# Reshaping a minibinder against a HEPN domain-containing protein

The target is a HEPN domain-containing protein from Actinomycetes.

Target sequence: MTAPLRWTTGRDAVDGLLARRHLDRVPANREHAEMLLDQARRHAASARILRDSDLELAFSAAYDAARKALTAVFAIQGLRPTSAGGHIAVYQGALAQFDPPLGATIKPFDWMRRTRNDAEYPQADSPALEADDVDEAVEAASGIIEMSATLLDTLPPYGK

Starting binder: MKKAVKEQMKKIKKEFKKLYKKFMDALEKQPDGGVISEKLQEALDDLLIFLPQVKIFVKLNFFK

Here is the predicted structure of the unmutated complex.
């Protein structure tokens, strides 16, 4: 194929995030995307190591792995999350573009985000994180990493 | 099968039916003469981008 493909799925939602500056347009950058994905893999490995000694830190590492894997997808598309958008913009941008068919893989990110927020600001009677929570987060992060690694090879830049 | 996977399969069916209809409508209107219309090219591009993502869905949910 000689004509470049373009990706426009979820355009209204992604353009809204761009207009509010919750995402920025940047030059698409494969080297940066691969660096983020490598960091994501290291965070997932750290979560597995910490699982038996510090459940809260292990959960946070799994969450950071998932977040950086999604951010790598944005980097190959020429998009960058901003501090104004927070971590919810990462979820919103990914879900709008890839659900379907990847919504089942992406949606656990929102649960991880909310759970990490609760762990950072615990109340005295909050349930503690359990090993099963960390195992579920690591599984979800691993799925998001695999998804993101494949999308880096198949996804064209974001259109417009 | 997980509830989330079943829900995603329903969404995939709906999206594929939409893309298929778009493609068949464009193909039916394609003039003879060998020049691909903009509508047919757009419909092909939509399929070419969607189907690799369906392949990812299948790999992650049925082969891991």
């Amino acid at each position: 194929m000689t004509a470049p493909l373009r990706w426009t799925t979820g355009r209204d939602a992604v353009d809204g995030l761009l207009a509010r500056r919750h995402l920025d347009r940047v030059p698409a950058n494969r080297e940066h995307a691969e660096m983020l994905l490598d960091q994501a893999r290291r965070h997932a490995a750290s979560a597995r190591i910490l699982r038996d000694s510090d459940l809260e830190l292990a959960f946070s590492a799994a969450y950071d792995a998932a977040r950086k894997a999604l951010t790598a997808v944005f980097a190959i598309q020429g998009l960058r999350p901003t501090s104004a958008g927070g971590h919810i913009a990462v979820y919103q941008g990914a879900l709008a573009q890839f659900d379907p068919p990847l919504g089942a893989t992406i949606k656990p990110f929102d649960w991880m985000r909310r759970t990490r927020n609760d762990a950072e600001y615990p109340q005295a009677d909050s349930p503690a994180l359990e090993a099963d929570d960390v195992d579920e987060a690591v599984e979800a992060a691993s799925g998001i990493i695999e998804m993101s690694a494949t999308l880096l090879d198949t996804l064209p830049p974001y259109g417009k | 099968m997980k509830k989330a996977v079943k829900e995603q399969m329903k969404k995939i069916k709906k999206e594929f039916k939409k893309l298929y209809k778009k493609f068949m409508d464009a193909l039916e209107k394609q003039p003879d003469g060998g020049v691909i219309s903009e509508k047919l090219q757009e419909a092909l591009d939509d399929l070419l981008i969607f189907l690799p993502q369906v392949k990812i869905f299948v790999k992650l949910n049925f082969f891991k």

All structures and outcomes here are computed rather than measured, with each effect judged by comparing predicted interfaces.

## Variant 1

Swapping the binder's Gln8 to Met and Leu48 to Tyr seems to hurt predicted binding badly. In the starting design, Gln8 hydrogen-bonds to target Asp99 and the Leu102 backbone, while Leu48 has no consistent partner. Methionine lacks glutamine's polar tip, which may matter, but the variant cannot be placed reliably on the target. The starting design remains the parent, the design that receives the next swaps.

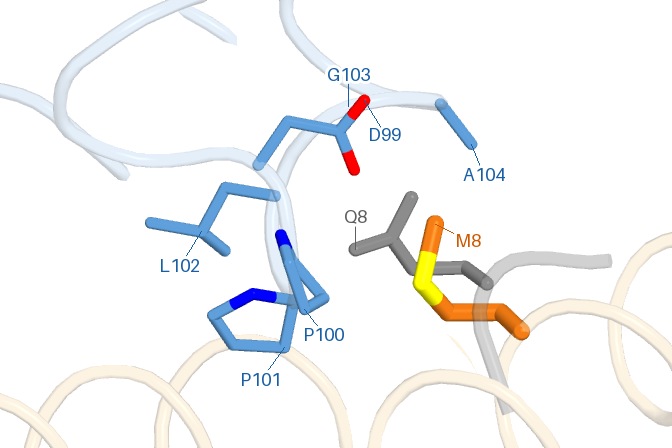
Gln8 to Met beside target Asp99 to Ala104, with the old side chain gray, the new one orange and target residues blue. Throughout, dashed lines are the polar contacts of just the one model drawn; the discussion ignores those that don't recur across predictions.

## Variant 2

The verdict on Phe50 to Ile with Leu60 to His is greatly reduced predicted binding. Binder Phe50 rests on target Pro100 and Pro101, and Leu60 on target Thr105, Glu146 and Met147. Removing a ring and adding polarity could disturb both patches, though the modelled complex is too uncertain to tell. Neither swap is kept.

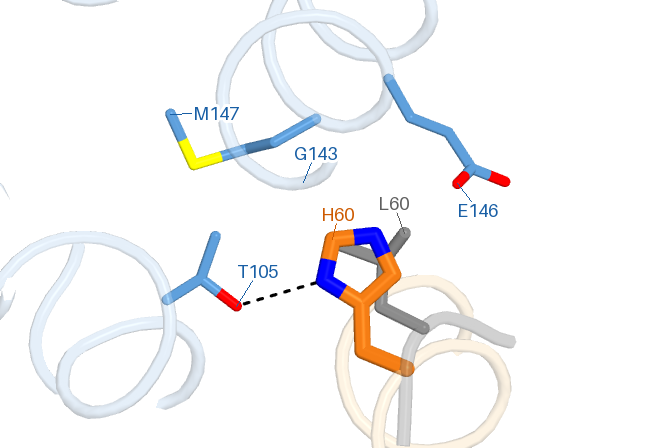
Leu60 to His near target Thr105, Glu146 and Met147.

## Variant 3

Relative to the parent, Leu48 to Lys with Gln53 to Leu strengthens the predicted association. Gln53 lies against target Trp7, Pro101, Leu102 and Leu151, whereas leucine settles on Phe98 and Pro101. These greasy surroundings plausibly suit a hydrocarbon better than an amide. Position 48 makes no stable contact either way, yet may contribute. Binder Glu15 and Lys22 also gain hydrogen bonds to target Thr9 and Thr8, while Lys59 loses its salt bridge to target Glu146. Both swaps carry forward.

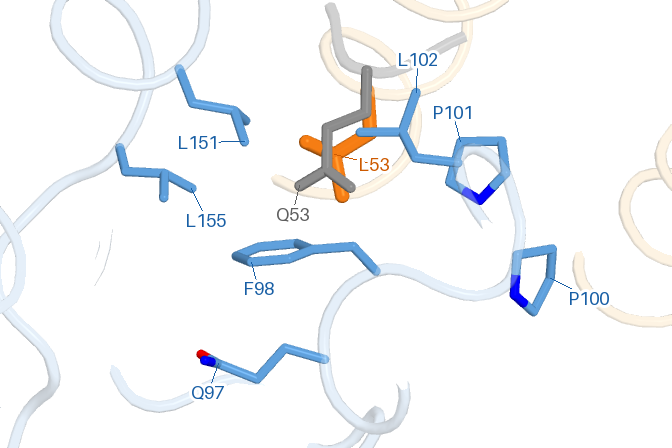
Gln53 to Leu among target Phe98, Pro101, Leu102 and Leu151.

## Variant 4

With Glu38 to Asp and Pro52 to Lys, the binder's modelled hold tightens. Glu38 has no regular partner, but Asp38 forms a salt bridge and a hydrogen bond with target Arg6. Lys52 leans on target Thr154, which proline only grazes, and removing a proline may also steady the second helix. Binder Asp45 now engages Arg6 too. This variant becomes the parent.

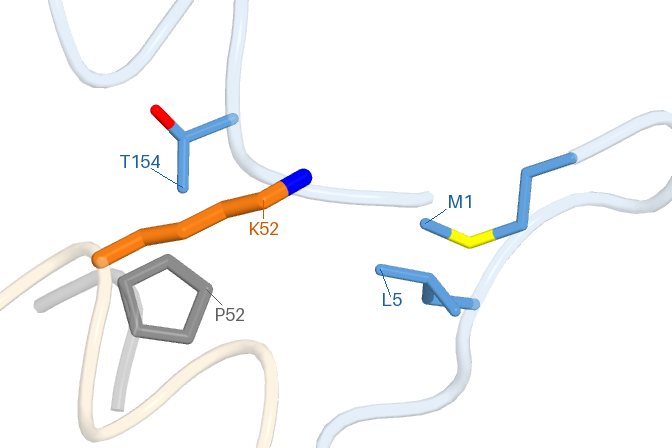
Pro52 to Lys near target Leu5 and Thr154.

## Variant 5

Glu42 to Asn with Phe50 to Arg is flagged for a large predicted affinity loss. Position 42 leaves target Thr8. Arg50 hydrogen-bonds to the target backbone at Gln97 and Pro100 but gives up the ring's packing on Trp7, Pro100 and Pro101, probably a poor trade on a nonpolar surface. The parent stands.

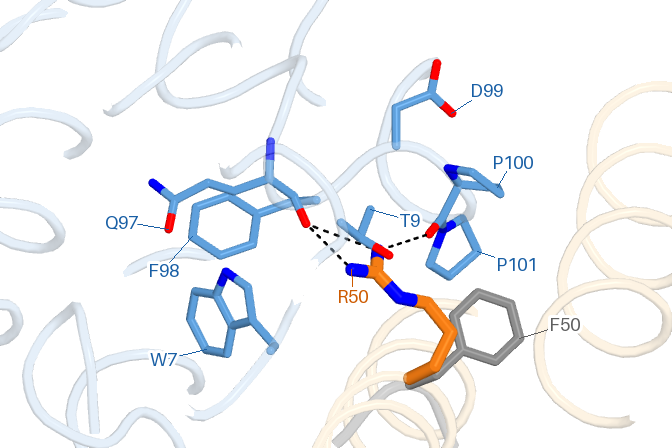
Phe50 to Arg near target Trp7, Gln97, Pro100 and Pro101.

## Variant 6

With Lys3 to Glu and Gln8 to Glu, the binder is predicted to hold the target about as firmly. Position 3 stays out of the interface. Glu8 exchanges the hydrogen bond to target Asp99 for a like-charge encounter, but bonds to the target backbone from Leu102 to Ala104. These effects may cancel, and the parent is retained.

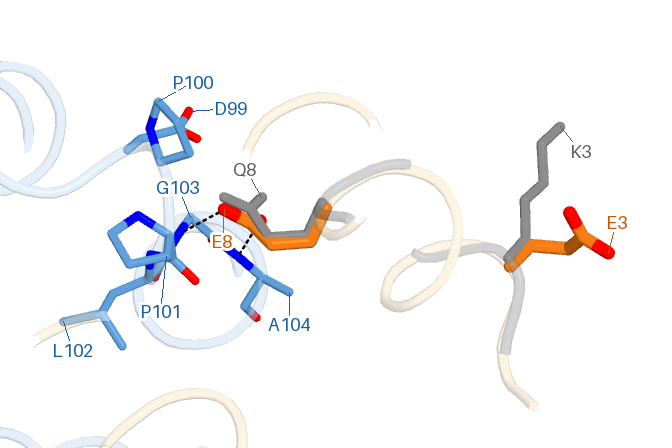
Gln8 to Glu and Lys3 to Glu, with target Asp99 to Ala104.

## Variant 7

Changing Ile12 to Leu and Leu60 to Phe seems to hurt predicted binding. Position 12 still meets target Pro101, and Phe60 adds target Gly143 to leucine's contacts. However, binder Gln8 and Phe50 slip off target Pro100, and Val54 off Pro101, suggesting that the new shapes shift the fit elsewhere. Both swaps are dropped.

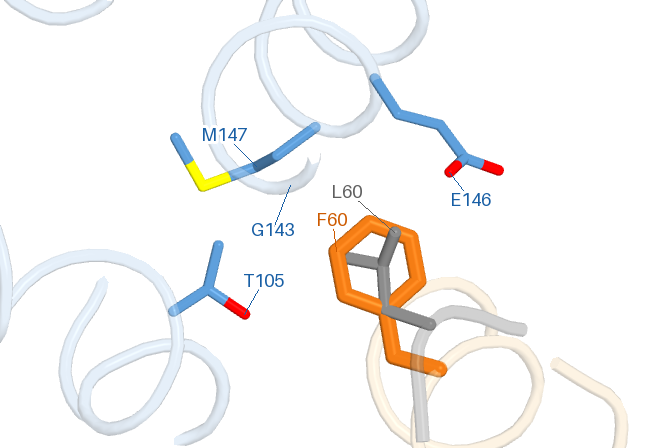
Leu60 to Phe near target Thr105, Gly143 and Met147.

## Variant 8

For Glu42 to Tyr with Leu60 to Ser, the computed verdict is reduced binding. Position 42 moves from target Thr8 to Arg6, whose salt bridges to binder Asp38 and Asp45 disappear. Serine, apparently too short, loses leucine's contacts with target Thr105, Glu146 and Met147. The parent is unchanged.

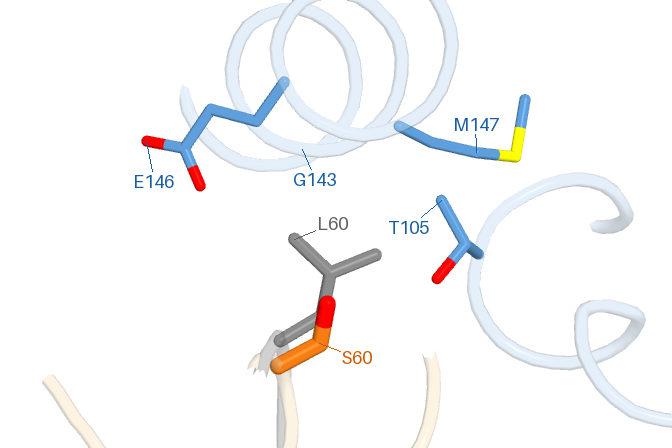
Leu60 to Ser near target Thr105, Glu146 and Met147.

## Variant 9

Compared with the parent, Gln8 to Phe with Leu60 to Arg greatly weakens the predicted association. Phe8 cannot hydrogen-bond to target Asp99 and touches only Ala104. Arg60 forms salt bridges with target Glu139 and Glu146 but abandons leucine's packing. The new charge pairs appear not to cover these losses, and neither swap survives.

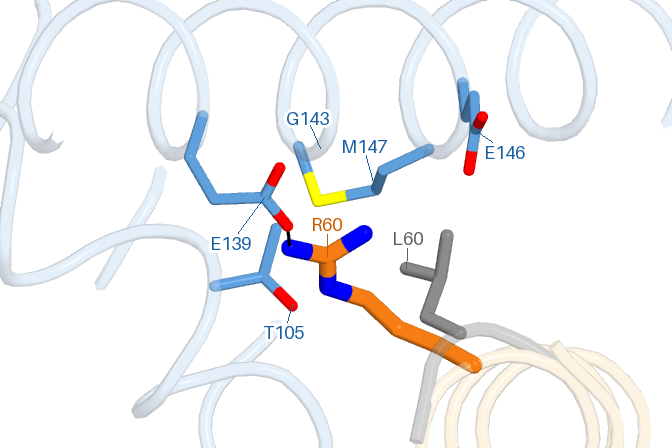
Leu60 to Arg near target Glu139, Glu146 and Met147.

## Variant 10

With Ile49 to Tyr and Ile56 to Met, the modelled hold loosens sharply. On the target, Tyr49 keeps Trp7 but exchanges Leu5 and Pro156 for Leu155, while Met56 exchanges Met147 for Thr154. Bonds to target Arg6 are lost too. Compact, branched side chains may fit this surface better, and both isoleucines stay.

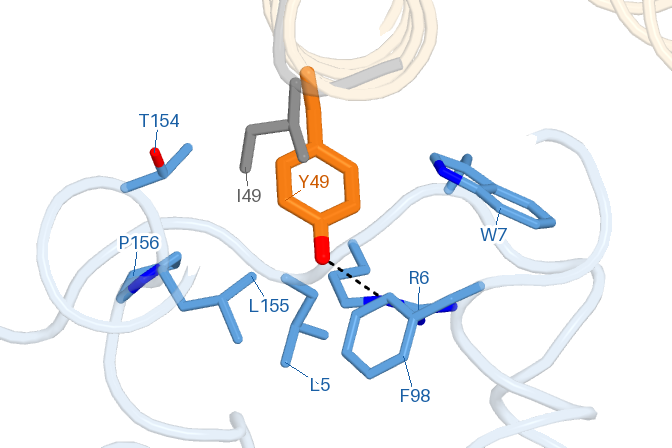
Ile49 to Tyr among target Leu5, Trp7, Leu155 and Pro156.

## Variant 11

The flag on Asp45 to Gln with Phe57 to Tyr is a large expected affinity loss. Gln45 merely brushes target Arg6, losing aspartate's salt bridge and hydrogen bond. Tyr57 still sits on target Pro101, but binder Gln8 loses its bond to target Asp99. Either disturbance could be responsible. The parent remains.

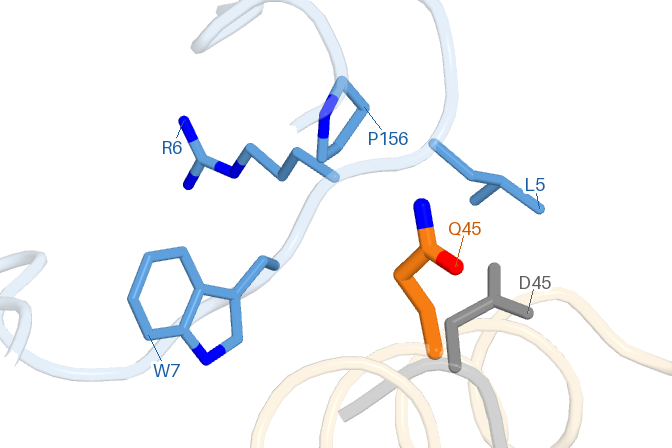
Asp45 to Gln near target Leu5, Arg6 and Trp7.

## Variant 12

With Asp45 to Gly and Asp46 to Asn, the binder is predicted to hold the target more firmly. Glycine also forfeits the salt bridge to target Arg6, so that bridge looks dispensable. Asn46 keeps aspartate's hydrogen bonds to target Thr8 and adds a backbone-to-backbone bond with Arg6, while binder Glu42 gains a bond to Thr8. Perhaps glycine lets the target loop approach where glutamine would not. This is the new parent.

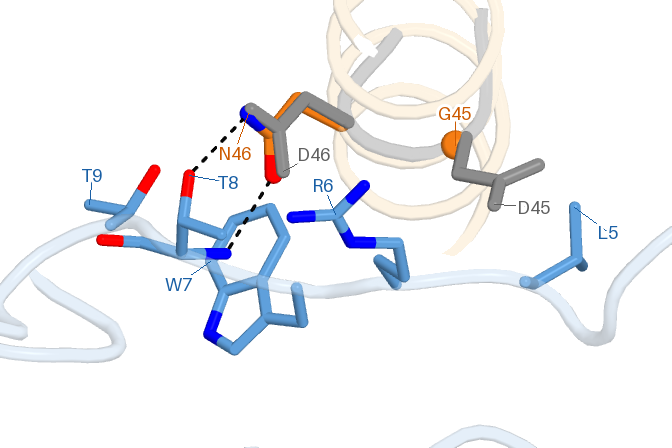
Asp45 to Gly and Asp46 to Asn beside target Leu5 to Thr9.

## Variant 13

Swapping Ala4 to Gln and Phe57 to Met seems to hurt computed binding. Position 4 loses only a faint touch on target Ala104, and Met57 still meets target Pro101, so the contacts explain little. A flat ring may cover proline better than a flexible chain does. Neither swap is adopted.

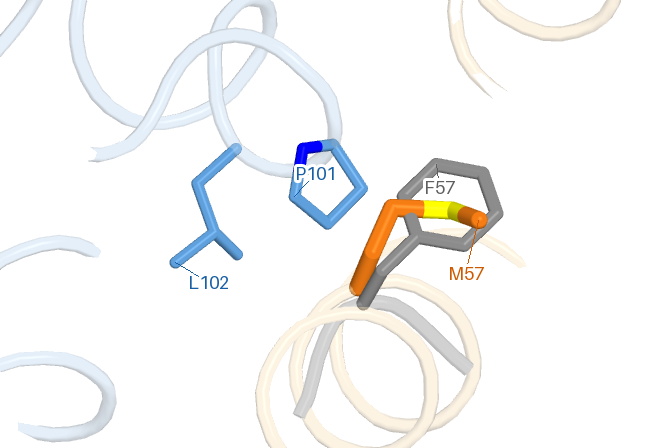
Phe57 to Met near target Pro101 and Leu102.

## Variant 14

The verdict on Glu15 to Asp with Asp38 to Asn is reduced predicted binding. Position 15 keeps its contact with target Pro100, and position 38 only skims target Arg6 before and after. Binder Glu42 loses its hydrogen bond to target Thr8, but no local cause is evident. The parent stays.

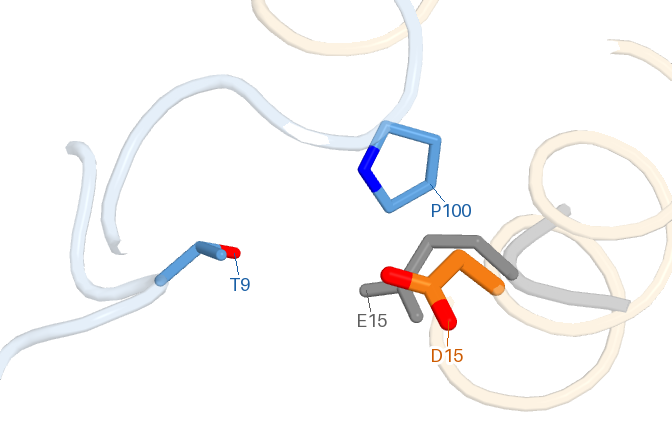
Glu15 to Asp near target Thr9 and Pro100.

## Variant 15

Relative to the parent, Lys2 to Ser with Leu53 to Ile weakens the modelled association. Position 2 has no lasting contact. Ile53 keeps target Phe98, Pro101 and Leu102 and adds Trp7 and Leu151, so lost packing is no explanation. Branching close to the backbone may suit the helix less well. Both swaps are discarded.

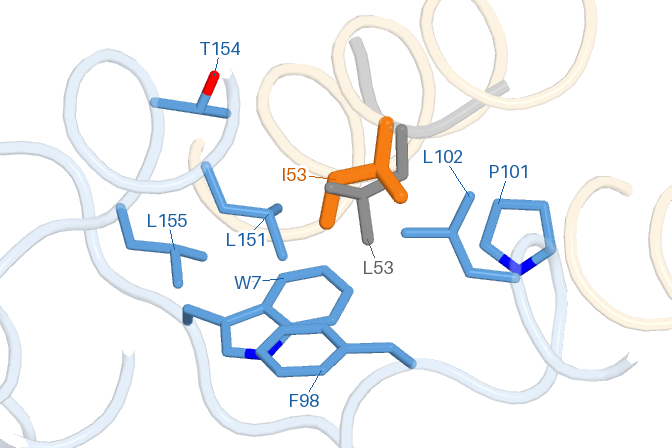
Leu53 to Ile among target Trp7, Phe98, Pro101 and Leu151.

## Variant 16

With Gln41 to His and Phe57 to Trp, the predicted hold loosens. Gln41 hardly reaches the target, whereas histidine contacts its Ala3, Arg6 and Pro4 backbone. Trp57 stays on target Pro101, but binder Gln8 and Lys11 lose their bonds to target Asp99, possibly because the larger ring displaces that loop. The parent is kept.

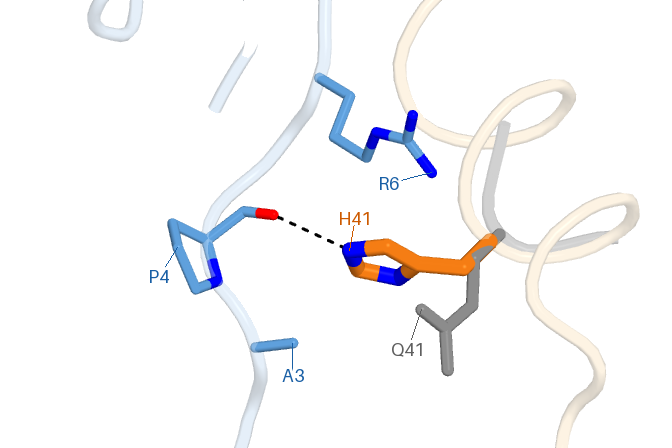
Gln41 to His near target Ala3, Pro4 and Arg6.

## Variant 17

Gln8 to Tyr with Phe57 to Leu is flagged for a predicted affinity loss. Tyr8 preserves hydrogen bonding to target Asp99 and the nearby backbone, but Leu57 scarcely reaches target Pro101, and binder Leu60 leaves target Met147. Thinner packing is a plausible cause. Neither swap carries forward.

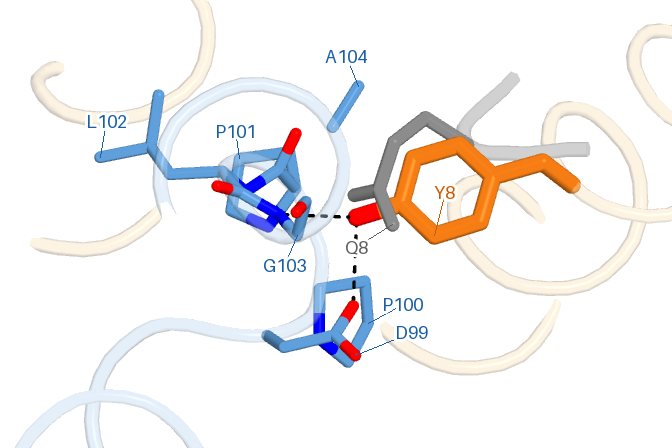
Gln8 to Tyr beside target Asp99 to Ala104.

## Variant 18

With Gln8 to Met and Asn46 to Asp, the binder is expected to hold the target far less firmly. Met8 rests on target Pro100 and Pro101 without glutamine's hydrogen bonds, and binder Lys11 loses its salt bridge to target Asp99. Asp46 keeps target Thr8 but loses the backbone bond to Arg6. Both sites may contribute, and the parent stands.

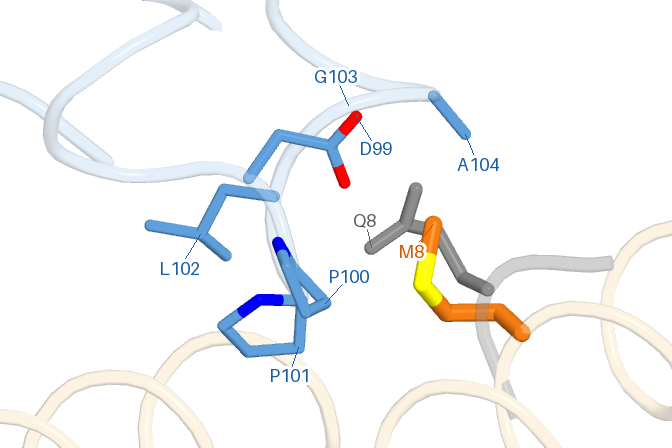
Gln8 to Met beside target Asp99 to Ala104.

## The final design and what the target wants

Variant 12 is the best design, with far better predicted binding than the start. It carries Glu38 to Asp, Asp45 to Gly, Asp46 to Asn, Leu48 to Lys, Pro52 to Lys and Gln53 to Leu.

Final binder: MKKAVKEQMKKIKKEFKKLYKKFMDALEKQPDGGVISDKLQEALGNLKIFLKLVKIFVKLNFFK

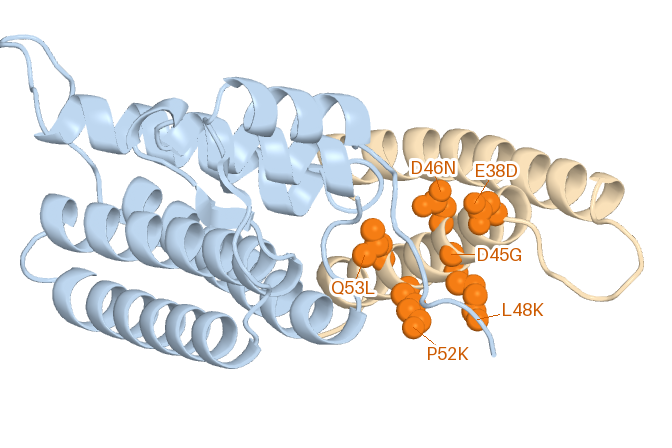
The final complex, with the target pale blue, the binder pale orange and side chains that differ from the start as orange spheres.

Because every variant pairs two swaps, preferences at single positions are inferences. The predictions favor a nonpolar cradle around target Pro100 and Pro101, built from binder Ile12, Phe50, Leu53, Val54 and Phe57. Medium aliphatic side chains flank it: Ile49 against target Leu5 and Trp7, and Ile56 and Leu60 against the target helix bearing Met147.

At the edges, they favor polar partners: binder Gln8 and Lys11 for target Asp99, and Glu42 and Asn46, with a small Gly45, for the target loop from Arg6 to Thr8. Glutamate appears tolerable at position 8, and lysine seems preferable to proline at 52.

They disfavor nonpolar residues at binder position 8, and the tested replacements for Phe50, Phe57, Leu60 and the Ile49 and Ile56 pair. Above all, they argue against adding bulk or charge at the expense of the existing nonpolar fit.